Student: A phenylalanine sits on one of the target's helices, right beside this nanobody's loops. What does a site like that ask of a binder? The target is a surfactin synthase thioesterase subunit from Lachnospiraceae, or possibly one domain of it.

The target sequence is: MEKTKLFFLPYAGGSAMGYMTMKRYMDTDLYEPVPLELAGRGSRANEPCYSSIEECLSDLYEKVKVQTANCSYAVFGHSLGAMIGFELLRYIEKKGDSNLLCGIFSGRVAPSVSFPGPVISSLGDKEFLEQFTKLESLPAEMLNNEKILEFIIPVLRADVALSEEYQYYENTPLLADIYVLYGKEDVLIEEEHIDKWKKETLNHCEITSFPGGHFYYKECVETFAKRLDEIMRRYC

The starting nanobody is: QVQLQESGGGLVQAGGSLRLSCAASGNILSNNIAGWYRQAPGKEREFVAAILGIDRLEYADSVKGRFTISRDNAKNTVYLQMNSLKPEDTAVYYCASIRLGYWGQGTQVTVSS

Predicted starting complex, target first:
């Protein structure tokens, strides 16, 4: 049996490779951190972005399946990646994949909670960027370079569109354990909405908060990595 | 901590060439938005060149045709070939993993007339 894998899904407009910068703080003798990159970015930048959640889930499962023939695995996702990760776990369980251990979902309320907010993915580039940056800051060096923006805006827009088009269905709860992580100061999070994650599994659901906002794990990467190590140690 | 380290700077006569290198202690330059910025004394840091995604190249107008950015994914290294250097190119040059927000310490380039 090969070493257990922990797949990392990116947030909107992010790259899964960004999580690999935290690898030095993880117990890589215990598990292997693996980027689960979405189409349209990183090493997949020449592929078109997804046009539907269904396309996204099918593509990601094939990538997971190829890499887990001989090992157990877990999936981590933050924000958009938590939504995609949750639906990916539902997709995986329908396929009868017994190698799945758990899901780790960060920076998002439970999938059953709808957030009221404007649909921004159809706005023009300028207005879209103005609204997007209320949700996530971008480096000034990117905002001041129109050619970089022309490259990244389609990716940001596609990811936001997936989130906006997401429709939760009541369905059989997961068999996999769920671990929910969030920042106490995250303005997108209300604790009662976090607690609703507990109904999404028939088994263990554990909720952990950290100091910090929406990107709490970037503010204290060692504490975040230690929590991932604790979770993964339960299965390895 | 992930670090970016520039090398290849120095003193060169106008019309000359230099090749800057940037290596990372983590795999943050391959398949990411990576590039070069520069800062002359008393001026703001300005964009020089970037690799967007896999092979899309972007340059500031002031260096287009003279500078070439490239990347060696196997070595996790980004390069800046600077030809036909001018005194106006004198600056500290910084390597960046732009989307991820990582910066190098900078390397001095001085172009004498």

Tutor: That is target F151, which lies near I148 and I152, with the charged K147 and E150 alongside. Numbering runs sequentially along each chain and follows no antibody scheme. The structures and binding effects are all computed, so treat them as plausible guesses rather than measurements.

Student: What does L52V, in the binder's CDR2, do?

Tutor: Predicted binding is far weaker. Binder L52 rests against target I148 and F151, and with valine the nanobody cannot be placed reliably. The shorter, beta-branched side chain probably fits that hydrophobic pair poorly. The starting design remains the running best.

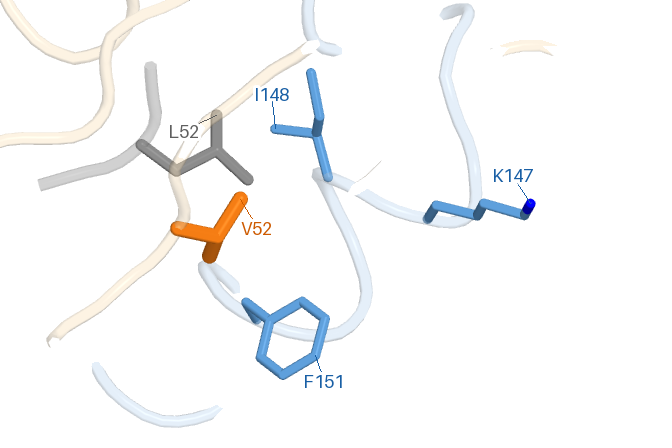
L52V beside target K147, I148 and F151, with the old side chain gray, the new one orange and target residues blue. In every panel, a dashed line is a polar contact in that particular model; the text goes by what most predictions agree on, which may be fewer bonds.

Student: And G53I with R56Y, in the same loop?

Tutor: That is a large predicted loss, so neither is kept. Binder G53 only grazes target A45 and F151, while R56 lies against F151 and forms a salt bridge with E150. The mutant has no dependable binding geometry. Crowding at 53 or the missing charge at 56 could be responsible.

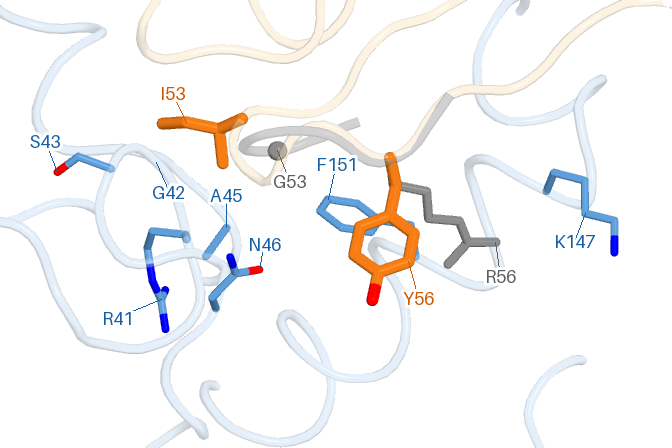
G53I and R56Y laid onto the earlier design's pose, near target residues including A45, N46 and F151.

Student: How about E58D, also in CDR2?

Tutor: The modelled interaction gets much weaker, and E58 stays. Both acids touch target K147, though the mutant loses the contact between binder V2 and target T21. Aspartate's shorter reach may matter, but the contacts don't explain so large a drop.

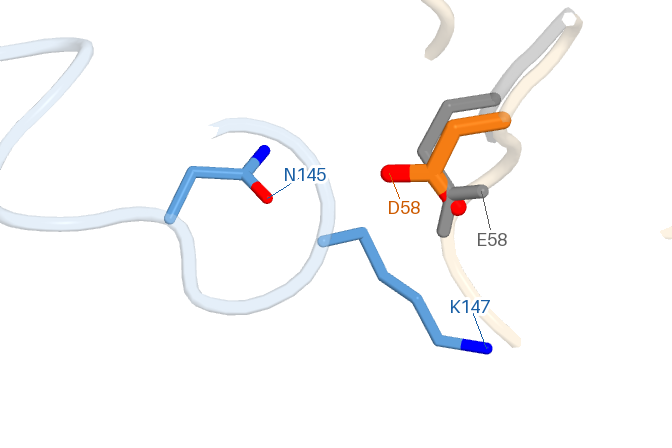
E58D with target N145 and K147.

Student: What happens with I33F in CDR1?

Tutor: This mutant is expected to be a far weaker binder and is set aside. Binder I33 leans on target F151, whereas the mutant's placement is uncertain. With the surrounding binder residues as they are, the larger ring may be hard to accommodate.

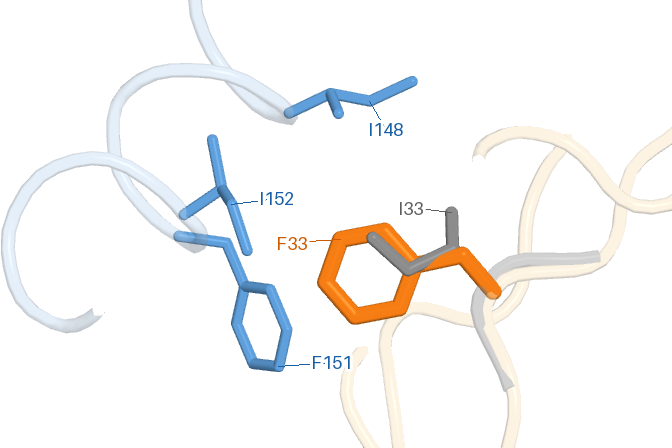
I33F laid onto the earlier design's pose, beside target I148, F151 and I152.

Student: Suppose L52N and G53R in CDR2 come with R99L in CDR3?

Tutor: Predicted binding is much weaker, leaving the running best unchanged. Binder R99 hydrogen-bonds to the backbone of target G13, pairs with E136 and touches M142. Leucine cannot make those polar links, while the CDR2 mutations put polar groups near target F151. No trustworthy complex emerges, and no single mutation can be blamed.

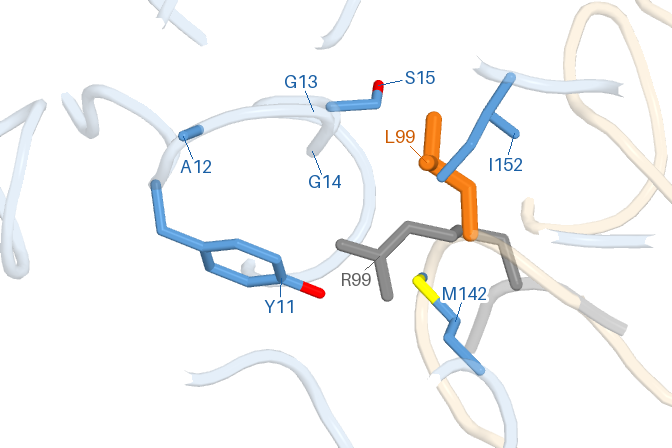
R99L among target residues including G13, M142 and I152.

Student: What about Y102W in CDR3?

Tutor: Predicted binding is about the same, so Y102 stays. Either ring lies against target T21, suggesting that extra aromatic surface adds little here. Elsewhere, binder R56 loses its salt bridge to target E150.

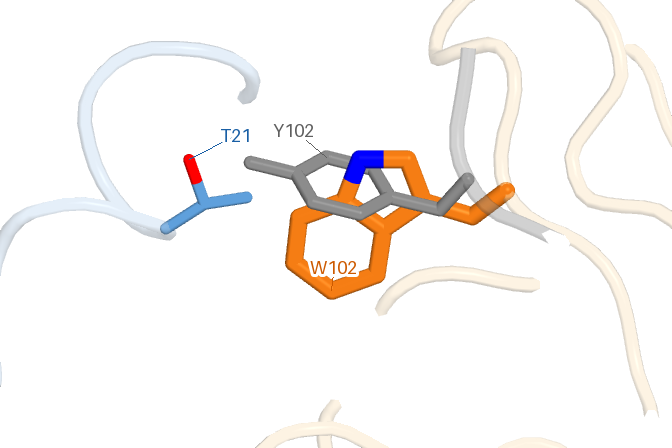
Y102W next to target T21.

Student: And R99W in that loop?

Tutor: The modelled interaction gets stronger, and this becomes the running best. Tryptophan gives up the salt bridge to target E136, but keeps the G13 backbone hydrogen bond and the M142 contact, and also reaches against G13, R41 and I152. Binder L100 eases away from target G18. A broad ring that can still donate a hydrogen bond seems to suit this partly hydrophobic spot better than a charge.

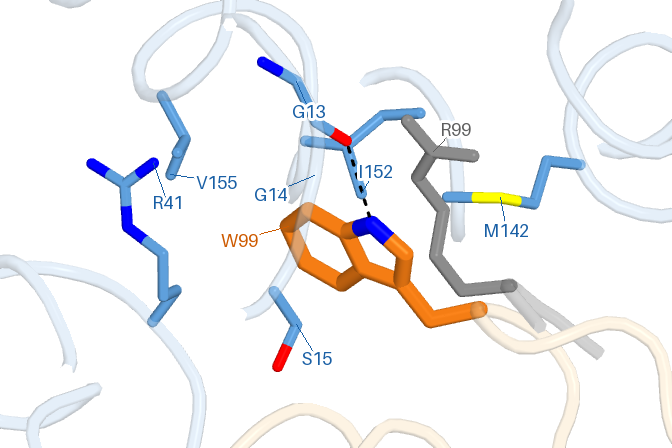
R99W among target residues including G13, R41, M142 and I152.

Student: With W99 in place, what does the neighbouring L100F do?

Tutor: It brings a predicted loss and is not adopted. Leucine just brushes target S15 and G18, while phenylalanine settles against S15, M17 and G18. These contacts don't account for the loss, but they show that touching more of the target need not help.

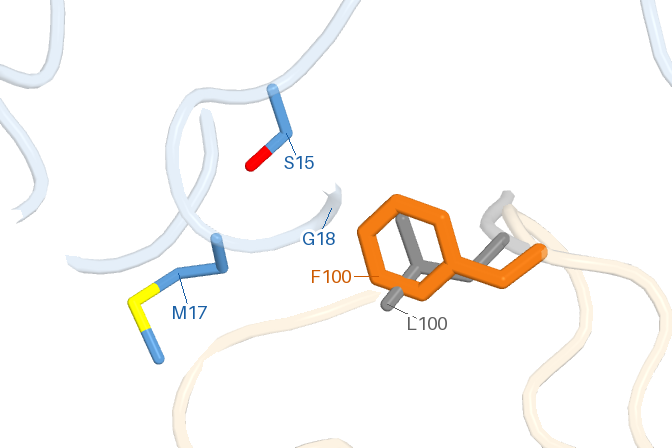
L100F with target S15, M17 and G18.

Student: What if I33F in CDR1 is combined with L100F and G101S in CDR3?

Tutor: Predicted binding is stronger, and all three join the running best. The nanobody shifts, and F100 now meets target P139, E141 and M142. Binder F33 trades isoleucine's F151 contact for a light touch on target I148, and S101 skims G18 and T21, where glycine has no steady partner. Binder W99 gains target I148 and F151, and binder I98 moves from I148 to M17. Binder V2 and N31 lose target T21 and S43, respectively.

Student: Both phenylalanines give predicted losses separately. Does the serine deserve the credit?

Tutor: No mutant isolates it, and the lone I33F mutant also lacks W99. The shifted arrangement may suit both rings, but the predicted gain belongs to the combination.

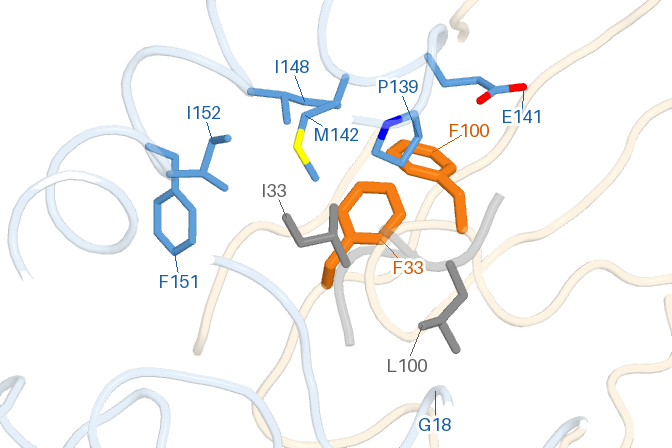
L100F and I33F with target residues including P139, E141, M142, I148 and F151.

Student: How does L52I in CDR2 fare with Y102V in CDR3?

Tutor: The predicted loss is large, and both are dropped. In the running best, L52 still contacts target I148 and F151, while Y102 touches T21 and hydrogen-bonds to the M17 backbone. The mutant cannot be positioned with confidence. Branching at 52 may spoil the fit, or valine may be too small to replace tyrosine.

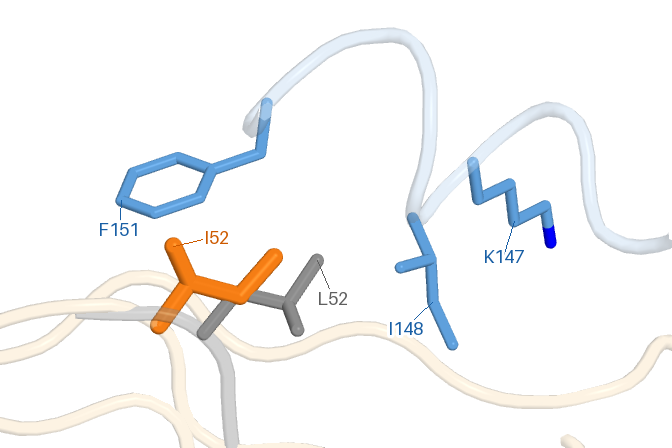
L52I beside target K147, I148 and F151.

Student: And L52T with R56D, both in CDR2?

Tutor: Expect a much weaker binder, so neither carries forward. Threonine offers target I148 and F151 less hydrophobic surface, and aspartate replaces the salt-bridge partner of target E150 with a like charge. Either could hurt, though there is no reliable mutant complex to check.

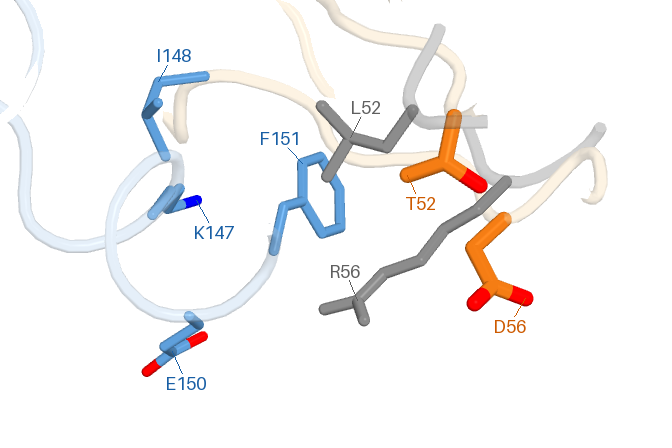
L52T and R56D with target K147, I148, E150 and F151.

Student: What does I54P do in that loop?

Tutor: The modelled interaction gets weaker, and I54 is retained. Both side chains contact target N46, and binder N32 even gains a hydrogen bond to the backbone of target S43. The contacts leave the loss unexplained, though proline may constrain the loop unfavourably.

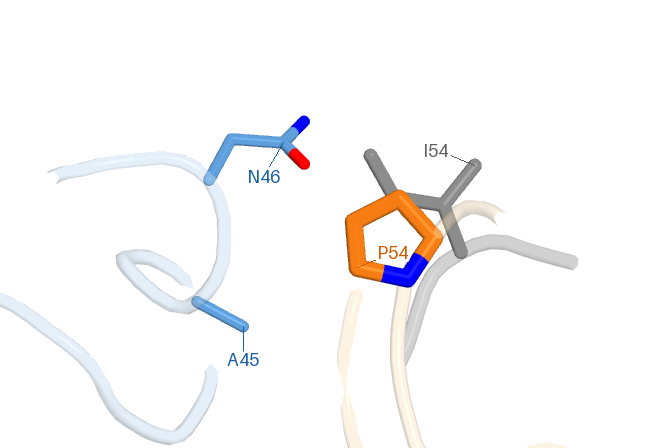
I54P near target A45 and N46.

Student: How about L57I, further along CDR2?

Tutor: Predicted binding is essentially unchanged, and the running best keeps L57. Neither side chain makes lasting contact with the target, which probably explains the indifference.

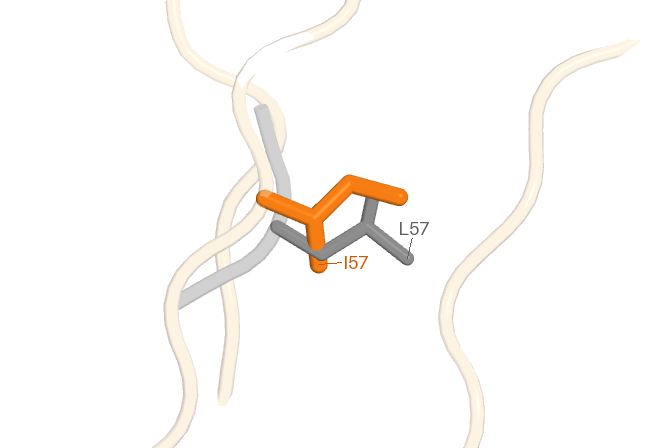
L57I, with no target residue close enough to be drawn.

Student: What comes of N32G in CDR1 with I98V in CDR3?

Tutor: They give a predicted gain and are carried forward. Their own contacts hardly change: position 32 still grazes target G42, and 98 still rests on M17. Elsewhere, binder N31 regains target S43, and binder framework residue R45 forms a salt bridge with target E141. Smaller residues may let the nanobody settle better, but their contributions cannot be separated.

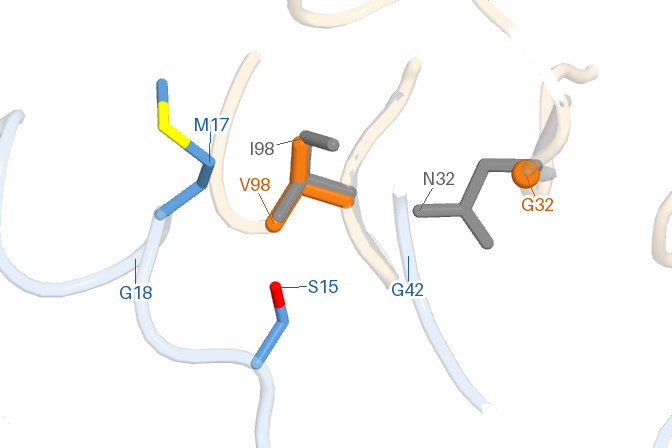
I98V and N32G with target S15, M17, G18 and G42.

Student: Which design is best overall?

Tutor: The one carrying N32G, I33F, I98V, R99W, L100F and G101S. It is expected to be a far stronger binder than the start, and its interface is modelled with confidence.

Its sequence is: QVQLQESGGGLVQAGGSLRLSCAASGNILSNGFAGWYRQAPGKEREFVAAILGIDRLEYADSVKGRFTISRDNAKNTVYLQMNSLKPEDTAVYYCASVWFSYWGQGTQVTVSS

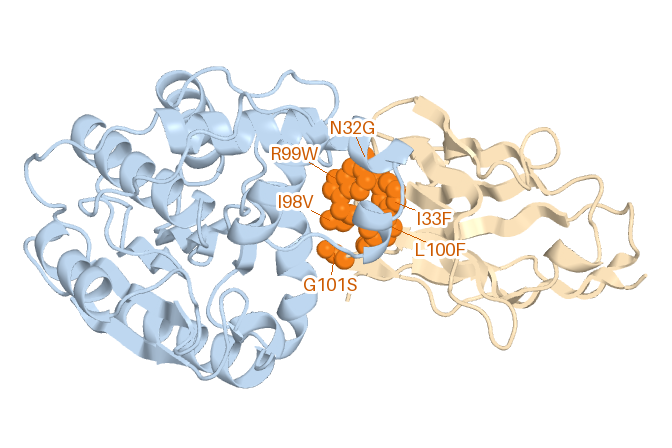
The whole final complex, with the target pale blue, the binder pale orange and side chains that differ from the start as orange spheres.

Student: So what does this target want from a binder?

Tutor: The predictions favor a hydrophobic centre, with binder W99 against target M142, I148, F151 and I152, and leucine at 52 against I148 and F151. Binder F100 extends that patch to target P139, E141 and M142, although its ring is favored only in the combination with F33 and S101. Small residues at 32 and 98 are favored as a pair.

Around the centre, the best model matches charges: binder R56 with target E150, binder E58 with target K147, and binder R45 with target E141. An aromatic residue at 102 covers target T21, and the binder's framework rings Y37 and W103 lie against E141.

The predictions argue against shortening E58, putting proline at 54, or adding either phenylalanine alone. Every mutant that replaces binder L52, G53 or R56 shows a large predicted loss, though only L52 is changed on its own, so the case is firmest for keeping that leucine beside target F151.